The surface this binder covers is mostly helical, with a short glycine-containing loop at one edge. It mixes charged and polar side chains with aromatic rings, and belongs to a CSN8/PSMD8/EIF3K domain-containing protein from the Notothenioidei fishes. The sequence may be just one domain of that protein.

Target sequence: MPAAVIMEENYDKVLEQCEAQELEAPGGIATPQVYAQLLSLYLLNNDMNNGRYLWKRIPQAIKSANPELTSIWAVGQRIWQRDFPGVYTTIAAFQWTENILPVMEALRGTNKVFSEDSL

The starting design is an 82-residue minibinder: DDDDDDDEEIFDIIIDSIKEIAYKTDGRFSEKDNDDIFTKSDVHDMVQHYVEKAKKDSKSPKVLKKQFYLFVLSLRAIILKQ

Computed backbone of the complex, before any changes:
């Protein structure tokens, strides 16, 4: 069963859908769930620039009211600082919602940063 | 050949749009590093990023349009919140 291939294709489609939802959002402000999916998927793609730009455009009130967003950002900071034990700890420390959990498990399980140390 | 002309035309449009918006918002930017807001340095880095993406993806109109929309999202946030 090629479920793994389907799941990878679904991440790309989910990313495109969330990008469209933010673009079309009334008043230019998407929902916290759209922002969380966008941010986590930018981390999964190692897209530091789009992850940073997204974080800067999310309203502070939304960040303050939604700890999951702050936790996703903390994971991203650990990745980009190359604090790989901190990535594991930060992922393990939060109870992710059902839309974010699979992305966090993929981040933890498929992170190539450990292979850089073997070089 | 036509791709080279398209690159420069798209590039010029993006750059002119960025310059116009930067002039209109210049007095609003913080000069201090801050993860939570766009600084002057962030705007310059973002411009460079999307310019390089436009050059790299110049032969893929779908990808260029997507990158332009992402750039517009960040500019809109800057205009509305700064």

The binder meets the target with a loop and its second and third helices. Every swap is made on the binder, and each variant is compared with the working design, the best one so far. All structures and binding changes here are computed by a model, and none is measured.

Problem: Binder Leu70, on the third helix, rests against the target's Glu19. What does L70Q do?

Solution: Predicted affinity decreases, and the model cannot place the variant reliably. Leucine may be covering the carbon stem of the glutamate, a job less suited to a polar amide.

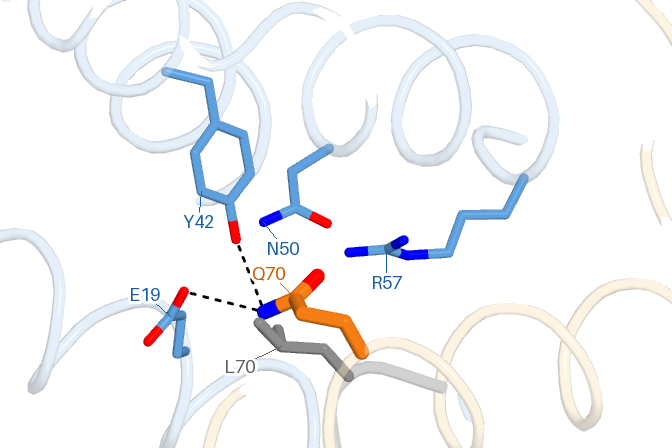
L70Q near target Glu19 and Arg57, with the old side chain gray, the new one orange and target residues blue. Dashes in these pictures mark polar contacts in a single prediction; the text counts only contacts that most of the models share.

Problem: In the binder's loop, Asp36 bonds with target Trp55 and Lys63, while Phe38 lies against target Tyr53, Lys56 and Arg57. Binder Met46 also touches that tyrosine. How does D36I/F38I/M46R fare?

Solution: Predicted affinity decreases sharply, with no dependable pose. Isoleucine offers neither aspartate's charge nor phenylalanine's flat face, and arginine puts a charge at a nonpolar contact. Any of these could matter.

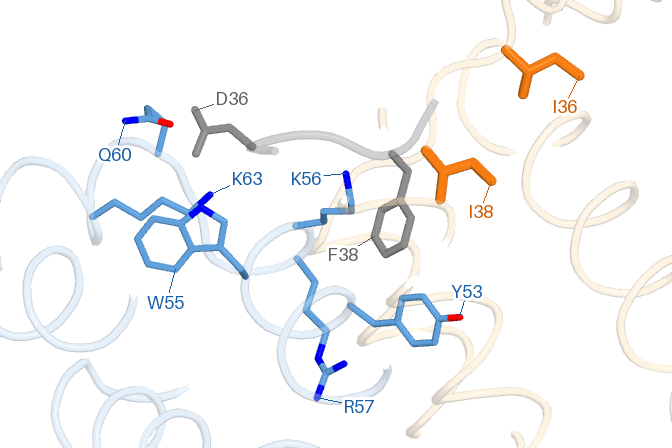
D36I and F38I, overlaid on the earlier design's pose, near target Tyr53, Trp55, Lys56 and Lys63.

Problem: Binder Ser74 hydrogen-bonds to the target's Arg57, which binder Phe38 also touches. What follows from F38Y/S74L?

Solution: The pair is predicted to be very damaging, and the binding geometry is uncertain. Leucine's side chain cannot make serine's hydrogen bond, and tyrosine's hydroxyl may crowd the ring's seat.

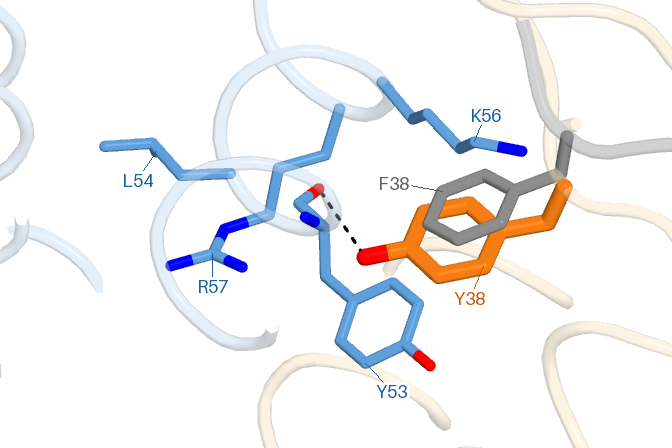
F38Y beside target Tyr53, Lys56 and Arg57.

Problem: Binder Asp35 meets target Trp73 and Gln77. Binder Leu73 sits against target Glu22, Leu23 and Arg57, and binder Lys81 only grazes target Arg57, Ile58 and Pro59. What happens with D35Y/L73W/K81F?

Solution: There is a large decrease in predicted affinity and no trustworthy pose. The new rings may need more room than the surface offers, tryptophan in particular, though nothing separates their effects.

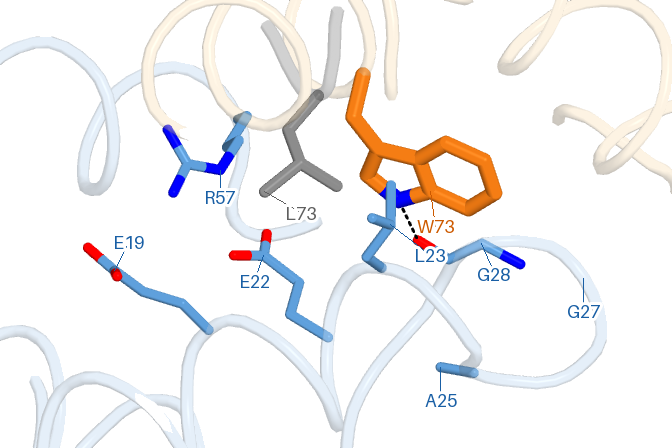
L73W among target Glu22, Leu23, Gly28 and Arg57.

Problem: Binder Ile37 hydrogen-bonds through its backbone to target Lys56, and binder Ala77 lies against target Arg57. What is the effect of I37V/A77L?

Solution: The model finds this highly damaging and settles on no clear arrangement. Valine retains the same backbone groups, so the bulk of leucine at 77 is the likelier, though unproven, cause.

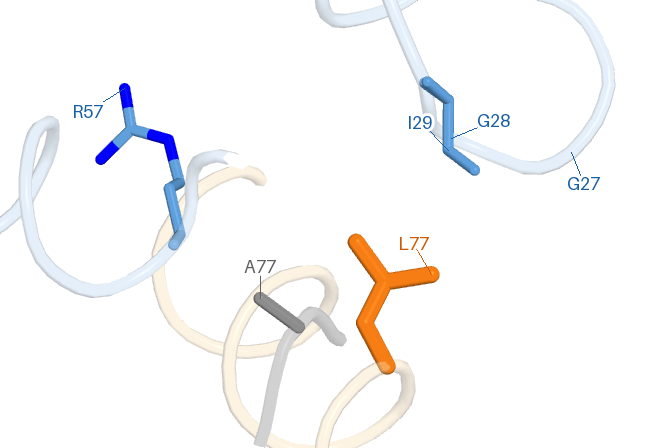
A77L near target Gly27, Gly28 and Arg57.

Problem: Binder Asp45 just brushes the target's Tyr53. How does D45M/A77Q, which also replaces the alanine facing target Arg57, compare?

Solution: Predicted affinity decreases, again without a reliable pose. Glutamine may be too long for position 77, or removing an acid near the target's basic residues may be costly.

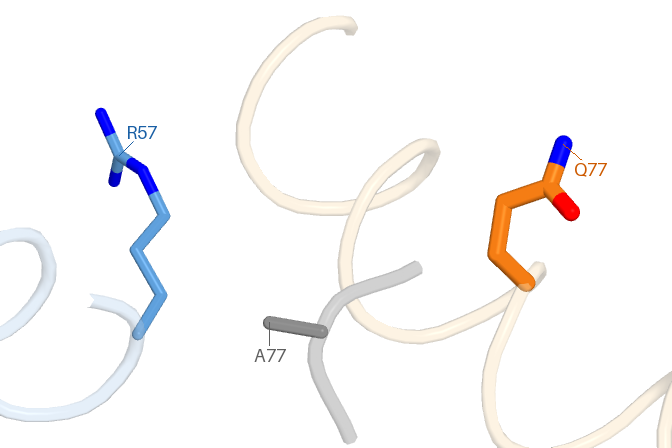
A77Q, overlaid on the earlier design's pose, beside target Arg57.

Problem: Binder Asp42 forms salt bridges with target Arg52 and Lys56. Binder Lys66 pairs with target Glu19, which binder Leu70 also touches. What comes of D42N/K66M/L70W?

Solution: These swaps are predicted to be severely damaging, and the pose is unresolved. Neutral side chains cannot form the original salt bridges, a plausible cost even before tryptophan's size is considered.

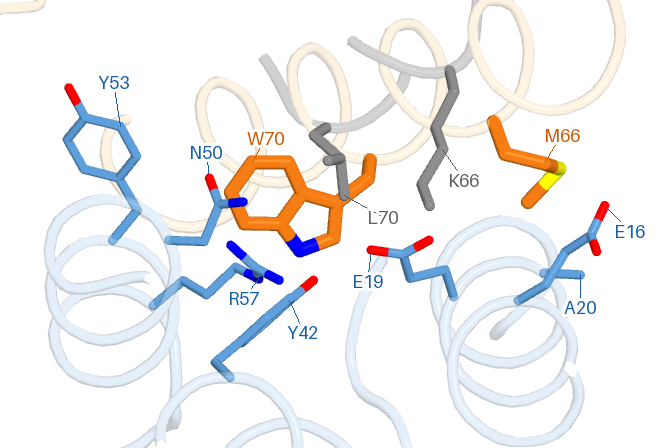
L70W and K66M around target Glu19, Asn50 and Tyr53.

Problem: Binder His49 hydrogen-bonds to target Asn49 and leans on target Tyr53. What about D36E/F38I/H49R, which also changes the loop residues facing target Trp55, Lys63 and the Tyr53 patch?

Solution: Predicted affinity decreases steeply, with no convincing placement. The acid at 36 is kept but lengthened, while positions 38 and 49 lose their rings. Poorer packing around target Tyr53 is one possible explanation.

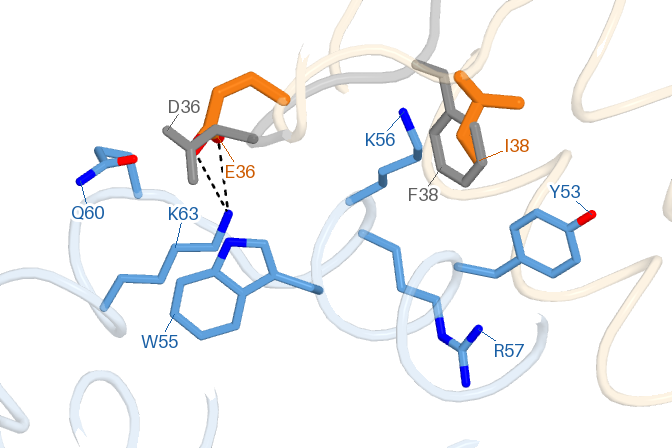
D36E and F38I near target Tyr53, Trp55, Lys56 and Lys63.

Problem: Binder Lys81, at the end of the third helix, has only glancing contact with target Arg57, Ile58 and Pro59. What does K81Q do?

Solution: Predicted affinity increases, and this variant becomes the working design. Gln81 hydrogen-bonds to the backbone of target Lys56. A neutral amide probably suits this positively charged stretch better than another lysine does.

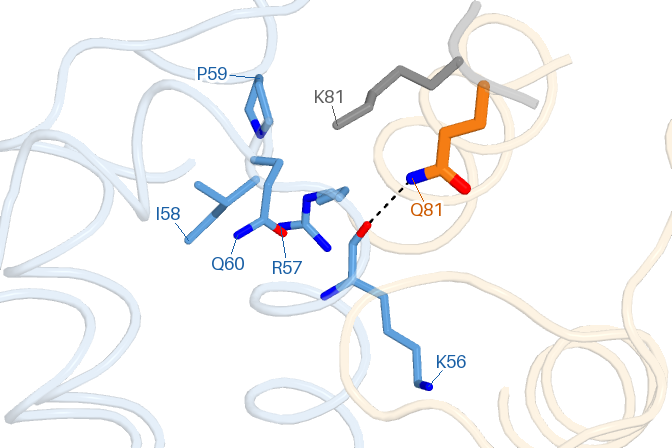
K81Q beside target Lys56, Arg57 and Pro59.

Problem: Binder Asp35 contacts target Trp73 and Gln77, binder Ile37 holds target Lys56 through its backbone, and binder Ala77 touches target Arg57. How does D35E/I37Y/A77T fare?

Solution: The combination is predicted to be damaging. Locally it looks sound: Glu35 hydrogen-bonds to both of its target neighbors, Tyr37 keeps the backbone bond and reaches target Gln60, and Thr77 stays against the arginine. However, binder Gln81 loses its hydrogen bond, which may outweigh the additions.

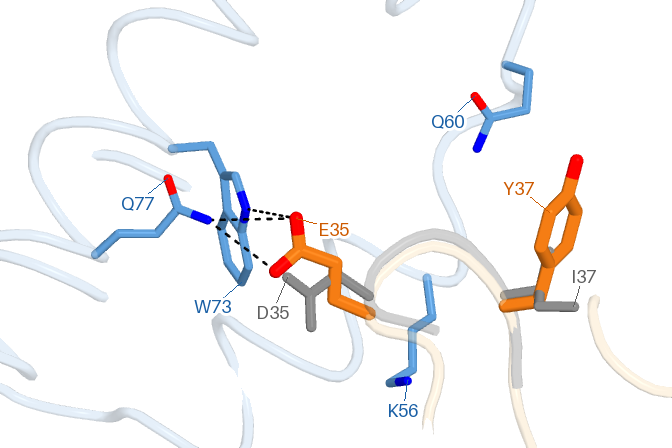
D35E and I37Y near target Lys56, Gln60, Trp73 and Gln77.

Problem: Binder Asp36 links to target Trp55 and Lys63, and binder Leu70 to target Glu19. What follows from D36P/L70F?

Solution: A large decrease in affinity is predicted, and the pose is in doubt. Proline removes the carboxylate and restricts the backbone, which could distort the binding loop.

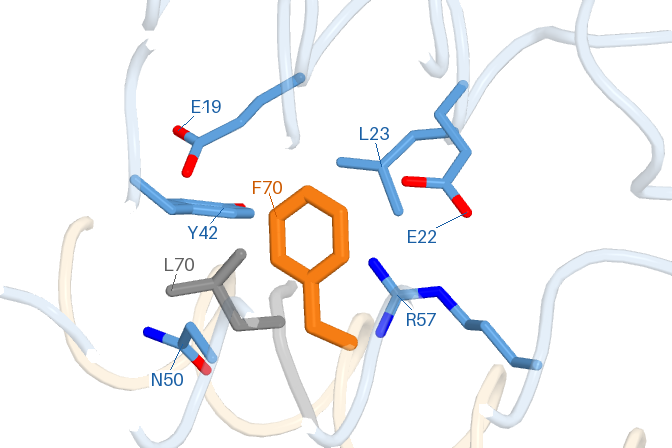
L70F near target Glu19, Glu22, Leu23 and Arg57.

Problem: Binder Met46, on the second helix, lies against the target's Tyr53. What happens with M46S?

Solution: This one swap is predicted to be strongly damaging, leaving no reliable pose. Methionine's long, flexible side chain fits well against aromatic rings, and serine is probably too short and polar to replace it.

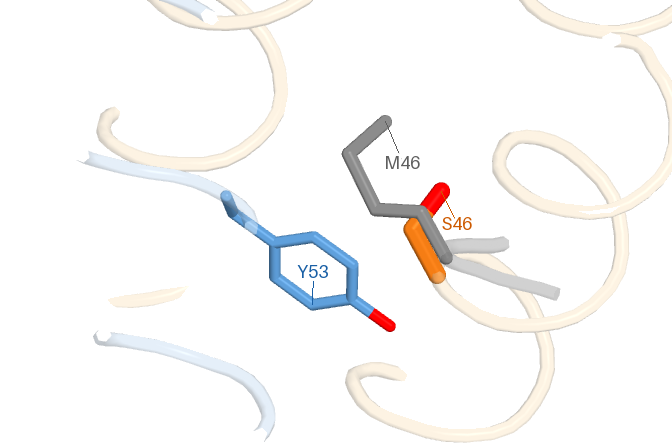
M46S beside target Tyr53.

Problem: What does L70F do alone, replacing the binder leucine that touches target Glu19?

Solution: Predicted affinity decreases, though less than with D36P included, suggesting that the proline carries its own cost. Phe70 reaches target Glu19, Glu22 and Leu23. Meanwhile binder His49 and Tyr50 lose touch with target Tyr53, and binder Tyr50 loses its bond to target Asn50. The ring may gain ground at the second helix's expense.

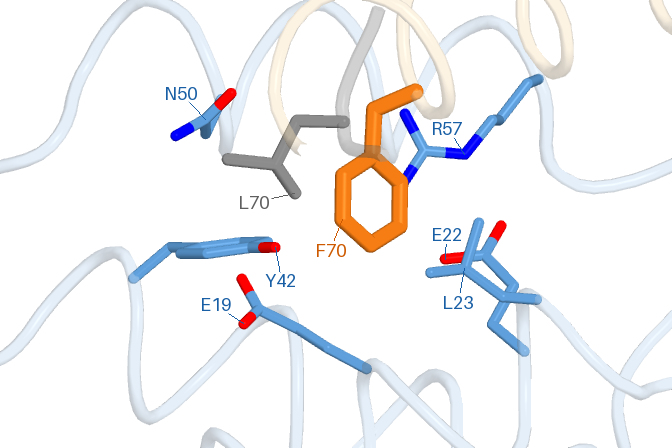
L70F with target Glu19, Glu22, Leu23 and Asn50.

Problem: Binder Phe38 covers target Tyr53, Lys56 and Arg57, binder Tyr69 touches target Leu23, and binder Leu70 meets target Glu19. How does F38L/Y69F/L70K compare?

Solution: Predicted affinity decreases greatly, and no pose is dependable. Lysine could in principle pair with the glutamate, but nothing supports that here. Every variant replacing Phe38 has fared badly, although always alongside other swaps.

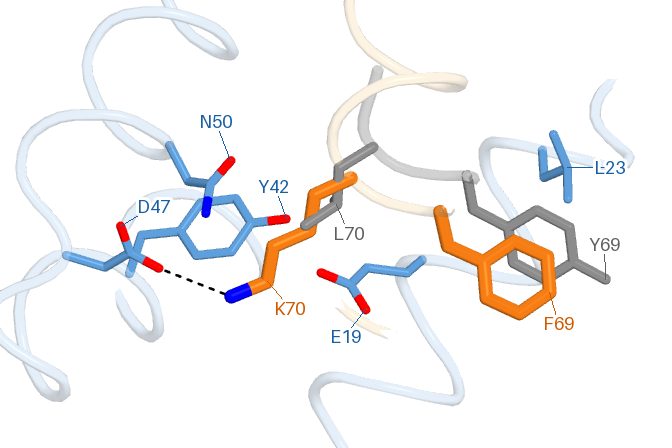
L70K and Y69F near target Glu19, Leu23 and Asn50.

Problem: Binder Asp35 meets target Trp73 and Gln77, binder Leu70 touches target Glu19, and binder Ile78 has no lasting target contact. What comes of D35E/L70F/I78A?

Solution: The set is predicted to be advantageous, and all three swaps enter the working design. Glu35 hydrogen-bonds to target Trp73 and Gln77, and Phe70 now spans target Glu19, Leu23 and Arg57. Ala78 makes no steady contact. Since L70F alone lowers predicted affinity, context evidently matters. The longer acid or the smaller residue at 78 may let the ring settle differently.

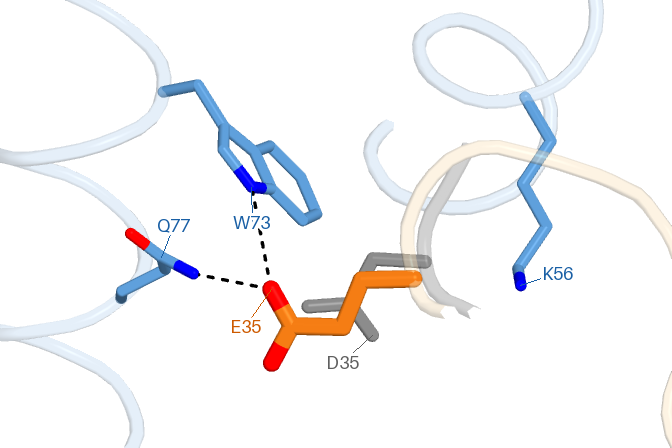
D35E near target Lys56, Trp73 and Gln77.

Problem: Binder Asp33 makes no consistent target contact, while binder His49 bonds to target Asn49 and touches target Tyr53. What is the effect of D33P/H49F?

Solution: Predicted affinity increases, so the working design takes both swaps. Phe49 gives up the hydrogen bond but lies across target Asn49, Asn50 and Tyr53, and binder Asp45 gains a salt bridge to target Arg52. Binder Glu35 loses its bond to target Trp73, and binder Tyr50 leaves target Tyr53. Broader ring packing may help, as may a loop stiffened by Pro33, which itself has no steady target contact.

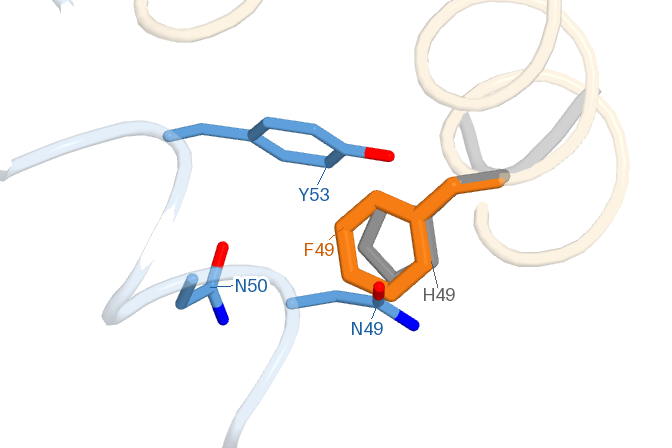
H49F beside target Asn49, Asn50 and Tyr53.

Problem: Binder Asp5 has no regular contact with the target, and binder Ala77 rests on target Arg57. What does D5K/A77T do?

Solution: The pair is predicted to be tolerated, with essentially no change, and the working design stays as it is. Lys5 remains uninvolved and Thr77 keeps the arginine contact. A salt bridge from binder Asp36 to target Lys63 appears as the one from binder Asp45 to target Arg52 disappears, perhaps an even trade.

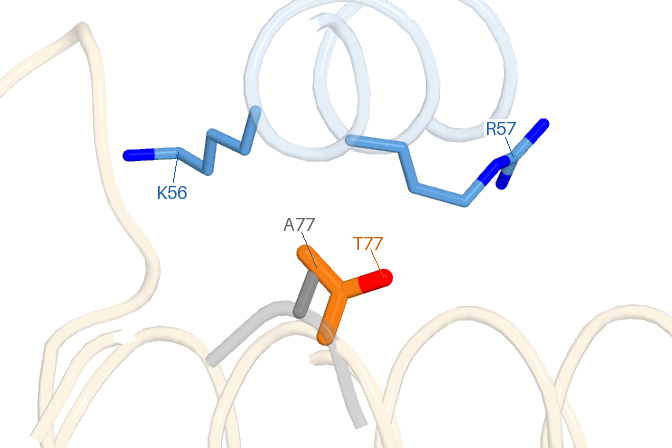
A77T near target Lys56 and Arg57.

Problem: Binder Met46 contacts target Tyr53 by packing and a backbone hydrogen bond, binder Ser74 bonds to target Arg57, and binder Lys59 has no stable target contact. How does M46A/K59G/S74T fare?

Solution: Predicted affinity decreases substantially. Ala46 and Thr74 keep their partners, Gly59 makes no steady contact, and some contacts are gained elsewhere, so the contacts do not explain the result. As with M46S, a short side chain may cover the tyrosine poorly, and glycine could also loosen the binder.

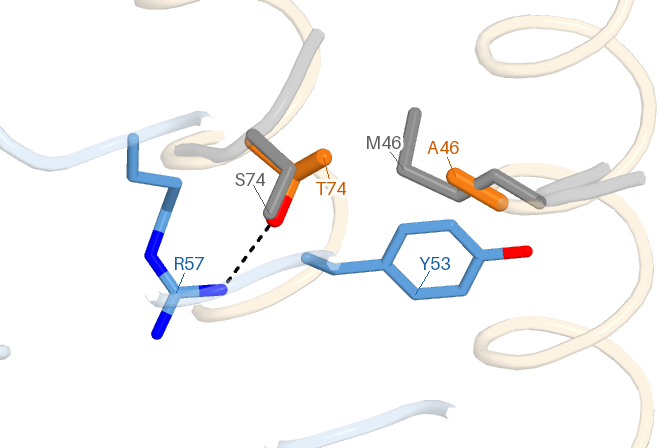
M46A and S74T beside target Tyr53 and Arg57.

The best design overall carries D33P/D35E/H49F/L70F/I78A/K81Q. Its predicted affinity is far above that of the start, and its interface is modelled with confidence.

Final sequence: DDDDDDDEEIFDIIIDSIKEIAYKTDGRFSEKPNEDIFTKSDVHDMVQFYVEKAKKDSKSPKVLKKQFYFFVLSLRAAILQQ

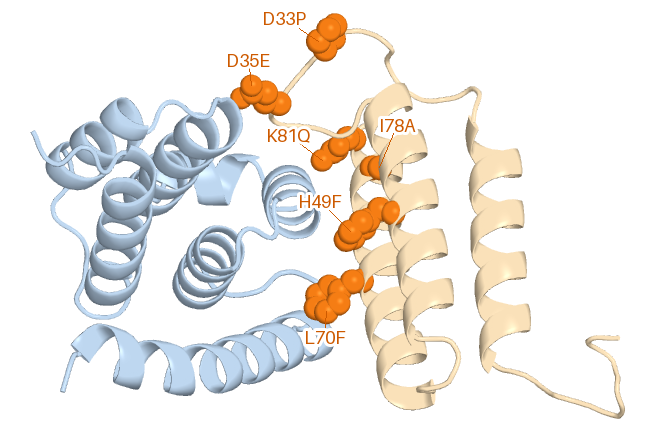
The whole final complex, with the target pale blue, the binder pale orange and side chains that differ from the start as orange spheres.

The predictions favor a binder that covers the target's Tyr53, Lys56 and Arg57 with nonpolar side chains. Binder Phe38 sits at the center, with the long Met46 and aromatic Phe49 along the tyrosine. On the third helix, Tyr69, Phe70 and Leu73 cover the neighboring target patch of Glu19, Glu22 and Leu23, though Phe70 is favored only with accompanying swaps. Position 77 appears to need a small residue, alanine or threonine, against target Arg57.

Around this core, the model favors matched charges and hydrogen bonds. Binder Asp42 and Asp45 face target Lys56 and Arg52, and binder Lys66 faces target Glu19. The binder's loop holds target Lys56 through the backbones of Asn34 and Ile37, while its Glu35 and Asp36 bond to target Gln77 and Trp55. Binder Ser74 bonds to target Arg57, and binder Arg76 and Gln81 reach the target backbone at Gly27 and Lys56.

Single swaps argue against serine at binder position 46, glutamine at 70 and keeping lysine at 81. With less certainty, since the swaps come in groups, the predictions also discourage replacing Phe38 or Asp36, neutralizing the salt bridges, and adding bulk at 73 or 77.